Q: How can a nanobody grip a surface where greasy side chains, which favor burial, lie among charges that need water or a partner? The target is a fibronectin type-III domain-containing protein from a Latescibacteria bacterium.

Target: MTTKVLTLGVMLVLALGCSNDLELPTAYHQSYLAMPTEVEVSLSGGSVQVTWQIESIENVAAFVVSFIDATGSVETRSVEDPSARSLEVDTLNIESGSIIQVQVRAADGNDFLGPLSAVVRLSVD

Starting nanobody: QVQLVESGGGLVQAGGSLRLSCAASGFTSSVFRIAWYRQAPGKEREWVAAIRLSNGKPKYADSVKGRFTISRDNAKNTVYLQMNSLKPEDTAVYYCYVELLEPYWGQGTQVTVSA

Modelled complex:
């Protein structure tokens, strides 16, 4: 327990206007949204299939799936169903011999985003 | 590289209108949403409006519903915030915001509404 941590939690913050750094929490990860887990990804017949689990769907209205290619370009897809545990995508341009990275996050009814899942990689033959 | 450039701010009398623009570049066609935030002097930055890019559906903070409209022009890769019936309490720096994997903010544009 580090007592010199501005015990006020943030208070300190004291010396700080409490709005400066907190004003820039640039990852507005809504902590009330659970992070998806057990993300799995596979490729079959030109379609990418992504599955996930989530411990709680409280405040969840959608899931957002990010696909990152070898150049770092990101594409997203979403499903507006808090009970969804999978997404199939056949509109990605997938090059043989490449690797894509996949992450999933929940979104609430105002499309605020929860935390990203661990990265899962798919090697494309 | 993601870049967000706001414009359209200025000084306007209460009851007037302004249209803010956010020119966005450096990302693929699949960003989930773009949002506007604002920060008045001495206050915390607050969310104002957002638009989901896949379907164009907007969302608004209660304080601006009915007065502000967010929209986009895919041909120009630009998001707009139309602000009508402006009040002095709308005076703030307005920021464009995108979260791809990481958050990105524009530099901000000042809106000042005089009584």
């Amino acid at each position: 327990m580090t007592t010199k941590v501005l015990t006020l939690g943030v208070m300190l913050v004291l010396a700080l206007g409490c709005s400066n750094d907190l004003e820039l929490p640039t990852a507005y990860h809504q902590s009330y949204l659970a992070m998806p887990t057990e993300v799995e990804v596979s490729l079959s017949g030109g379609s990418v299939q992504v599955t996930w689990q989530i411990e709680s769907i409280e405040n969840v209205a959608a899931f957002v799936v990010s696909f990152i290619d070898a150049t770092g370009s990101v594409e997203t897809r979403s499903v507006e169903d808090p009970s969804a545990r999978s997404l199939e995508v056949d509109t990605l341009n997938i090059e043989s011999g490449s690797i894509i990275q996949v992450q999933v996050r929940a979104a609430d009814g105002n499309d605020f985003l929860g935390p990203l899942s661990a990265v899962v990689r798919l090697s494309v033959d | 590289q993601v870049q967000l450039v706001e414009s359209g701010g200025g000084l306007v009398q209460a009851g007037g209108s302004l249209r803010l623009s956010c020119a966005a570049s450096g990302f693929t066609s699949s960003v989930f949403r773009i949002a506007w935030y604002r920060q008045a002097p001495g206050k915390e930055r607050e969310w104002v409006a957002a638009i989901r890019l896949s379907n164009g559906k907007p969302k608004y903070a209660d304080s601006v519903k009915g007065r502000f409209t967010i929209s986009r022009d895919n041909a120009k890769n630009t998001v707009y915030l139309q602000m009508n019936s402006l009040k002095p309490e709308d005076t703030a720096v307005y920021y464009c915001y995108v979260e791809l994997l990481e958050p990105y903010w524009g530099q901000g544009t000042q809106v000042t509404v005089s009584a």

A: It has to suit both chemistries at once. Every structure and binding effect here is a computer prediction, not a measurement. Numbering is sequential along each chain. Mutated residues belong to the binder, and the residues they touch to the target.

Q: In CDR1, Phe32 rests against Val64, Ser78, Ala107, Asp111 and Leu113, while Ile34 has no steady partner. In CDR3, Glu99 salt-bridges Arg105 and touches Leu113. Is binding predicted to improve with Phe32Tyr/Ile34Met/Glu99Gln?

A: No, it is far worse, and no reliable pose emerges. Neutralizing Glu99 removes an ion pair, but its share of the loss is unclear.

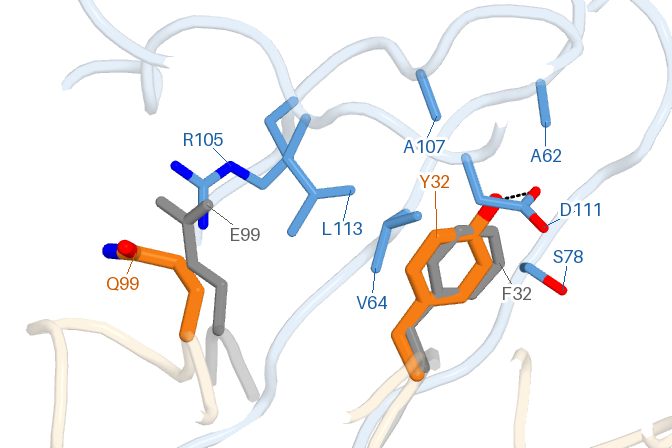
Phe32Tyr/Glu99Gln near Val64, Arg105 and Asp111, with old side chains gray, new ones orange and target residues blue. These views use one predicted model apiece and draw its polar contacts as dashes; the text goes by what most predictions agree on, which may be fewer bonds.

Q: Arg33 lies against Asp111 and Phe112, hydrogen-bonding to Asp111's backbone. After Phe32Tyr/Arg33Lys/Glu99Gln, is modelled binding more or less avid?

A: Much less, again without a dependable pose. The two shared mutations may suit this starting design poorly.

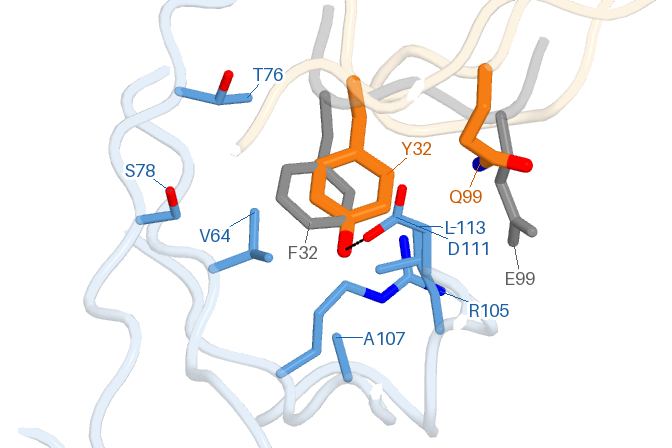
Phe32Tyr/Glu99Gln near Val64, Arg105 and Leu113.

Q: Ser30's backbone hydrogen-bonds to Thr76, and Pro103 grazes Ala27. Should Ser30Gly/Phe32Ile/Pro103Ala bind worse than the incumbent, the best design so far?

A: Yes, worse in the model. Glycine keeps the backbone bond, but Ile32 reaches only Val64, and binder Lys59 loses its bond to Gly109. Isoleucine may be too small to span the patch.

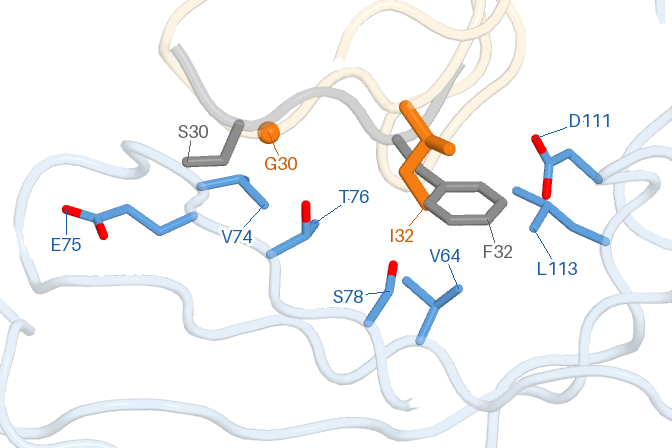
Ser30Gly/Phe32Ile near Val64, Thr76 and Leu113.

Q: Tyr97 just brushes Tyr28. Does Phe32Arg/Tyr97Ala/Glu99Arg leave the target more firmly bound?

A: No, far less firmly, by prediction. No credible pose results, but charge beside greasy Val64, and arginine facing Arg105, are plausible liabilities.

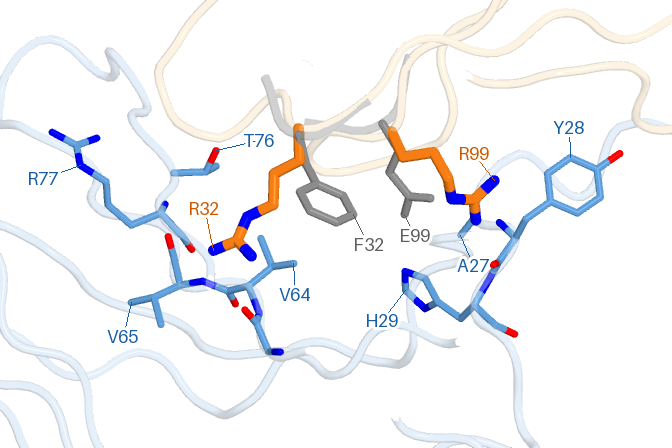
Phe32Arg/Glu99Arg laid onto the earlier design's pose, near Val64, Thr76 and Arg77.

Q: Leu101 nestles against Ile68, Val74 and Leu116. Might Ser30Pro/Phe32Leu/Leu101Phe bind more poorly?

A: Yes, much poorer binding is expected, with no trustworthy pose. Proline lacks a backbone NH to donate, and phenylalanine could crowd leucine's niche.

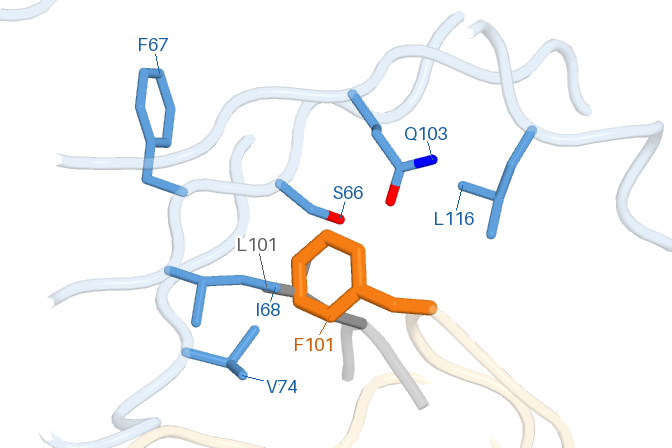
Leu101Phe near Ile68, Val74 and Leu116.

Q: Thr28 and Val31 lightly touch Ser73 and Thr76, respectively. Is predicted binding better with Thr28Asn/Val31Ala/Phe32Ile?

A: No, worse. Ile32 only skims the surface, and binder Leu100 leaves Val74. Both isoleucine variants suggest that a ring fills this patch better.

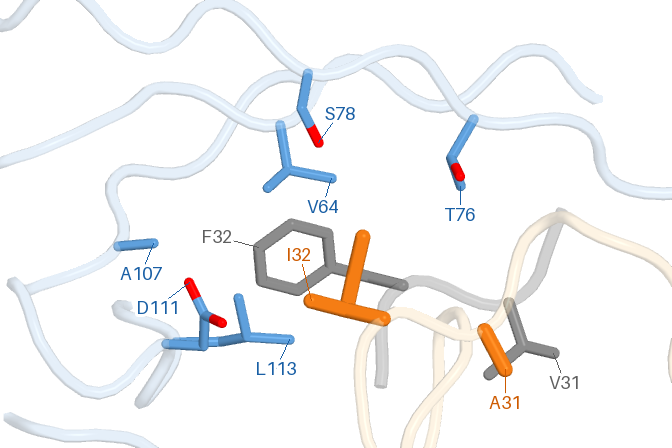
Val31Ala/Phe32Ile near Val64, Thr76 and Asp111.

Q: Ser30 and Val31 meet Thr76, and Arg33 meets Asp111 and Phe112. After Ser30Asp/Val31Ile/Arg33Lys, is binding more or less avid?

A: More avid, the model suggests, making this the incumbent. Asp30 pairs backbones with Val74, bonds to Thr76's backbone and salt-bridges Arg77, though it sits near the like-charged Glu75. Lys33 keeps the Asp111 backbone bond, Ile31 has no steady contact, and binder Arg52 gains a bond to Ser78. The added polar contacts may outweigh lost packing at binder positions 33 and 100.

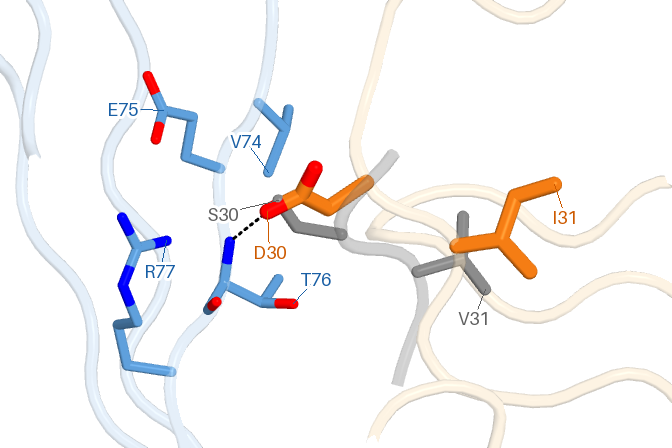
Ser30Asp/Val31Ile near Val74, Glu75, Thr76 and Arg77.

Q: Ser29 now touches Val74 and bonds to its backbone, while Phe32 covers Val64, Asp111 and Leu113. Should Ser29Asn/Asp30His/Phe32Trp bind worse than the incumbent?

A: Yes, far worse in prediction. Trp32 keeps those neighbors, but the pose shifts, Asn29 loses hold and His30 merely leans on Thr76. Losing the bonds along that strand probably matters.

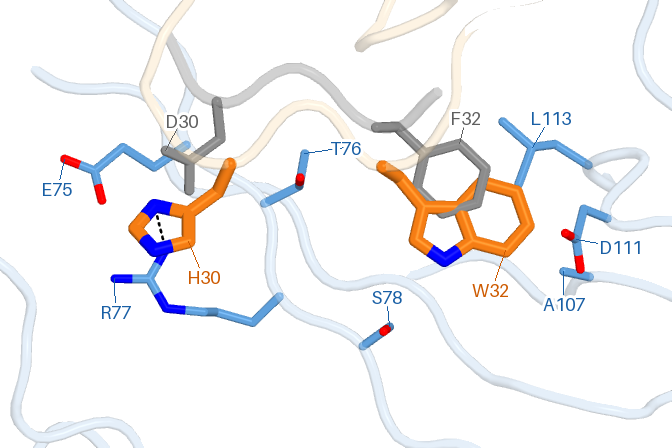
Asp30His/Phe32Trp near Thr76, Arg77 and Asp111.

Q: Ser29 holds Val74, Lys33 holds Asp111's backbone, and Pro103 has no steady partner. Is the target held more firmly with Ser29Gln/Lys33Arg/Pro103Leu?

A: No, the computed grip is far weaker. Arg33 regains Phe112 in a shifted pose, but Gln29 lacks serine's bond to Val74, perhaps the costlier change.

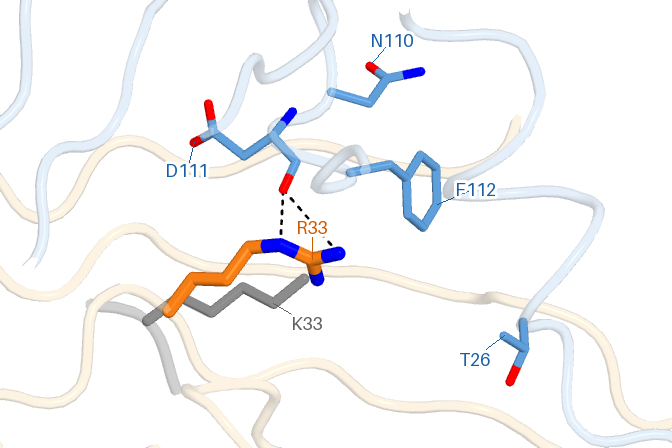
Lys33Arg near Asn110, Asp111 and Phe112.

Q: Ser54 in CDR2 has no steady contact, Tyr97 brushes Ala27, and Leu100 brushes Arg105. Might Ser54Gly/Tyr97Gln/Leu100Phe bind more poorly?

A: Yes, far poorer binding is expected. The binder moves and Phe100's backbone bonds to Arg105. The contacts do not explain the loss.

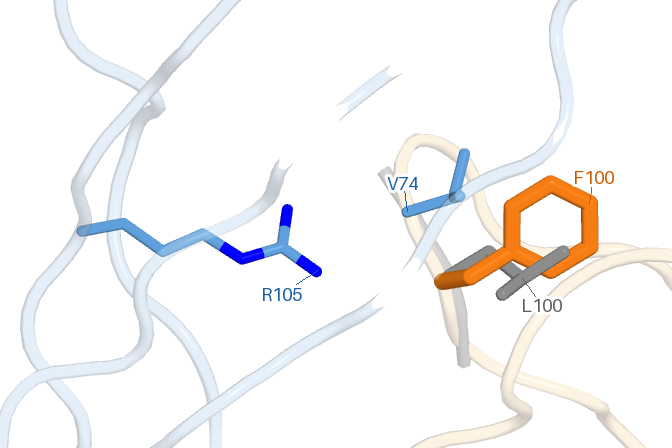
Leu100Phe near Val74 and Arg105, with the old binder laid onto the new pose.

Q: Asp30 engages Val74 through Arg77, Phe32 covers its patch, and Glu99 now touches only Leu113. Is binding predicted to improve with Asp30Ser/Phe32Tyr/Glu99Gln?

A: No, it is far worse. In a shifted pose, Tyr32 hydrogen-bonds to Asp111, but Ser30 gives up Thr76 and Arg77, a possible cause.

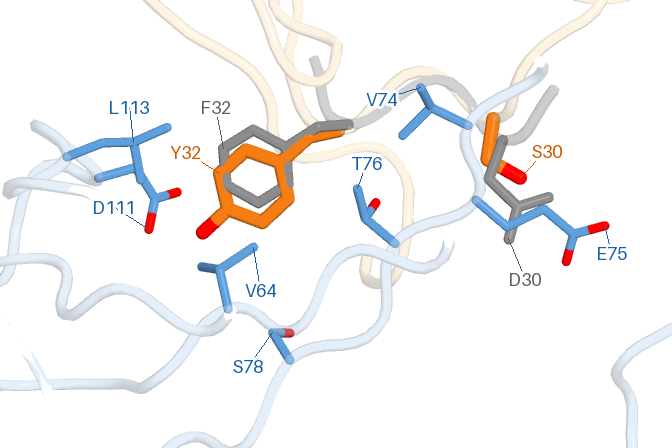
Asp30Ser/Phe32Tyr near Val74, Thr76 and Asp111.

Q: After Asp30Ser/Phe32Tyr/Lys33Ile, which also replaces the lysine bonded to Asp111's backbone, is modelled binding more or less avid?

A: Much less. The pose moves, Ser30 hardly reaches Val74, and Ile33 touches Asp111 without a hydrogen bond, which its side chain cannot supply. Two anchors seem to loosen together.

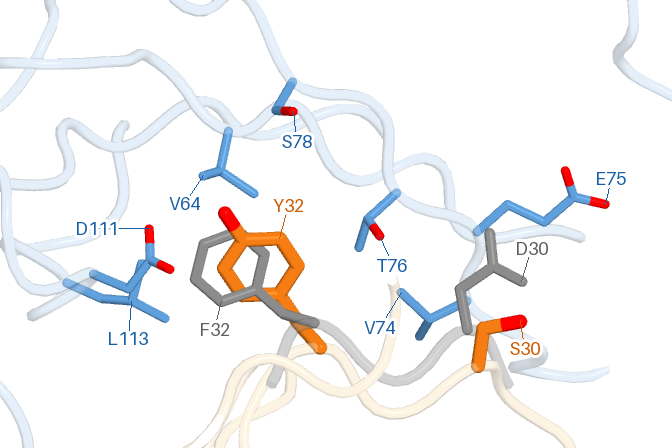
Asp30Ser/Phe32Tyr near Val64, Val74 and Asp111.

Q: Leu53 has no steady partner. Should Asp30Ser/Phe32Tyr/Leu53Thr bind worse than the incumbent?

A: Yes, it is predicted worse, though less severely than the previous two. The binder shifts, with Ser30 bonding to Val74 and Tyr32 to Asp111. Thr76 and Arg77 again go without Asp30, which may be the cost.

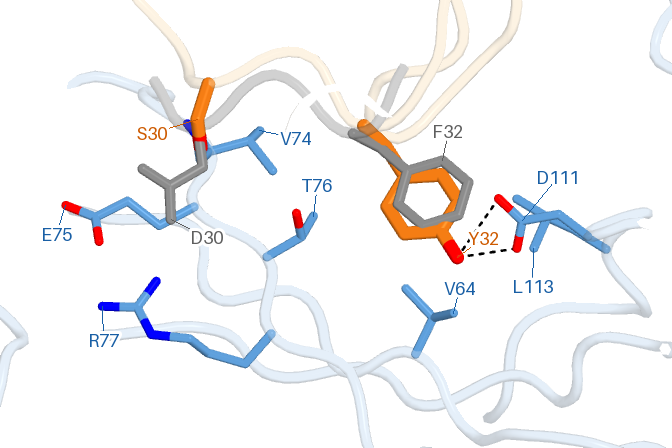
Asp30Ser/Phe32Tyr near Val74, Arg77 and Asp111.

Q: On this incumbent, Phe32 covers Val64, Asp111 and Leu113, Ile34 has no steady contact, and Glu99 touches Leu113. Does Phe32Tyr/Ile34Met/Glu99Gln hold the target more firmly?

A: Yes, more firmly by prediction, and it becomes the incumbent. In a shifted pose, Tyr32 keeps the ring contacts and bonds to Asp111, Gln99 stays on Leu113, and binder Leu101's backbone bonds to Arg105. Met34 has no steady partner. These same mutations fare badly on the starting design, so context matters: here Asp30 is present, and Glu99 has no salt bridge to lose.

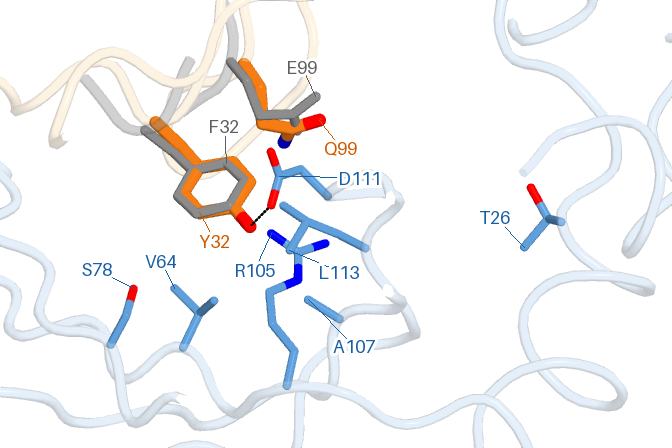
Phe32Tyr/Glu99Gln near Val64, Arg105, Asp111 and Leu113.

Q: Ser29 bonds to Val74, Asp30 to Val74 and Thr76 but no longer Arg77, and Tyr32 to Asp111. Might Ser29Met/Asp30Tyr/Tyr32Trp bind more poorly?

A: Yes, much poorer binding is expected, with no convincing pose. Three larger side chains may crowd CDR1 off the strand.

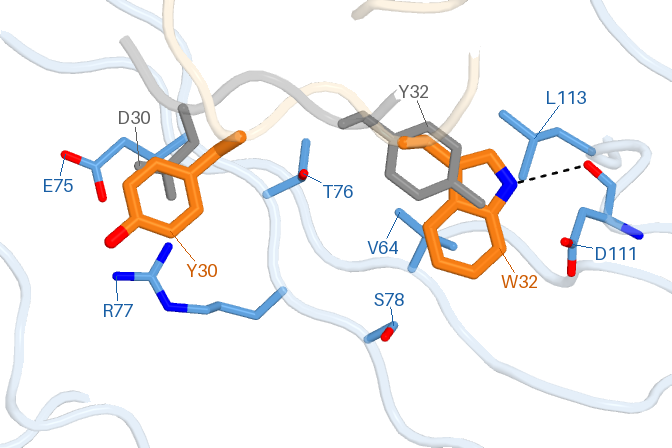
Asp30Tyr/Tyr32Trp near Glu75, Thr76 and Asp111.

Q: Arg52 salt-bridges Glu80 and Asp111, Ser29 holds Val74, and Leu100 skims Arg105. Is predicted binding better with Ser29Ala/Arg52Lys/Leu100Ile?

A: No, far worse, and the pose is unresolved. Alanine lacks serine's hydroxyl and lysine offers fewer hydrogen bonds than arginine, but neither effect is isolated.

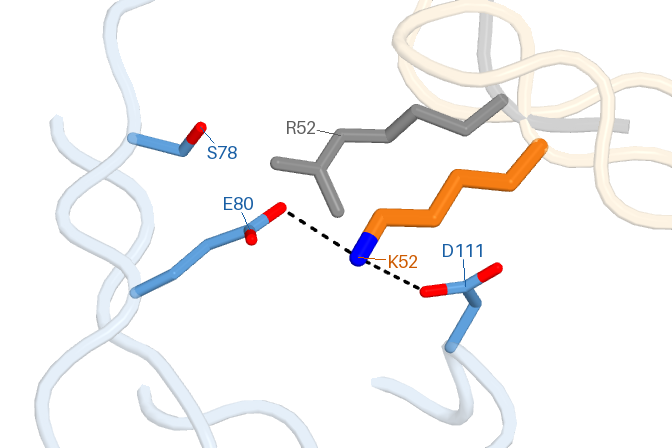
Arg52Lys near Ser78, Glu80 and Asp111.

Q: Asp30 holds the strand, Arg52 the two acids, and Gln99 touches Leu113. After Asp30Ser/Arg52Lys/Gln99Glu, is modelled binding more or less avid?

A: Much less. Lys52 keeps both salt bridges and Glu99 regains Arg105, yet the pose shifts and Ser30 retains only the Val74 backbone pairing. Ion pairs apparently cannot compensate.

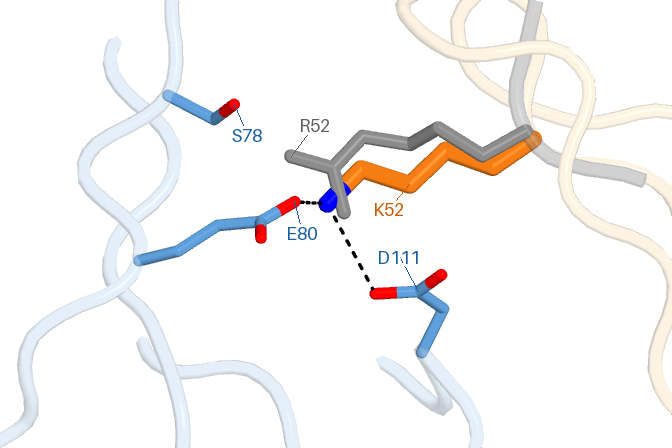
Arg52Lys beside Ser78, Glu80 and Asp111.

Q: Which design is best overall?

A: The one carrying Ser30Asp/Val31Ile/Phe32Tyr/Arg33Lys/Ile34Met/Glu99Gln. Its predicted binding is far better than the starting design's, with moderate confidence in the interface.

Final nanobody: QVQLVESGGGLVQAGGSLRLSCAASGFTSDIYKMAWYRQAPGKEREWVAAIRLSNGKPKYADSVKGRFTISRDNAKNTVYLQMNSLKPEDTAVYYCYVQLLEPYWGQGTQVTVSA

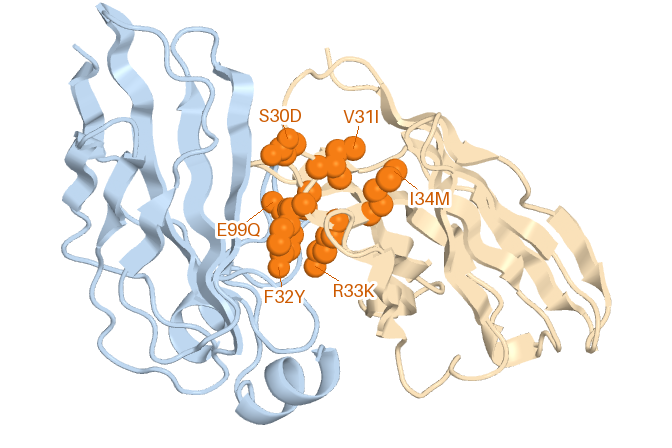
The final complex, target pale blue and binder pale orange, with side chains that differ from the start as orange spheres.

Q: What does this target want from a binder?

A: The predictions favor a CDR1 hydrogen-bonded along the target's Ser73 to Thr76 strand, with a small hydroxyl side chain at binder position 29 and aspartate at 30. They favor a ring at 32 over Val64 and Leu113, with tyrosine also bonding to Asp111 in the final setting, and a donor such as lysine at 33 for Asp111's backbone. Binder Arg52 pairs with Glu80 and Asp111, while binder Trp47 and Lys59 hold Asn110 and Gly109. In CDR3, Gln99 covers the target's Leu113, and Leu101 fills the greasy patch of Ile68, Val74 and Leu116.

Avoid replacing Ser29 or Asp30, putting an aliphatic or charged residue at 32, or trading strand bonds for salt bridges. Since mutations always come in groups, these preferences remain inferences.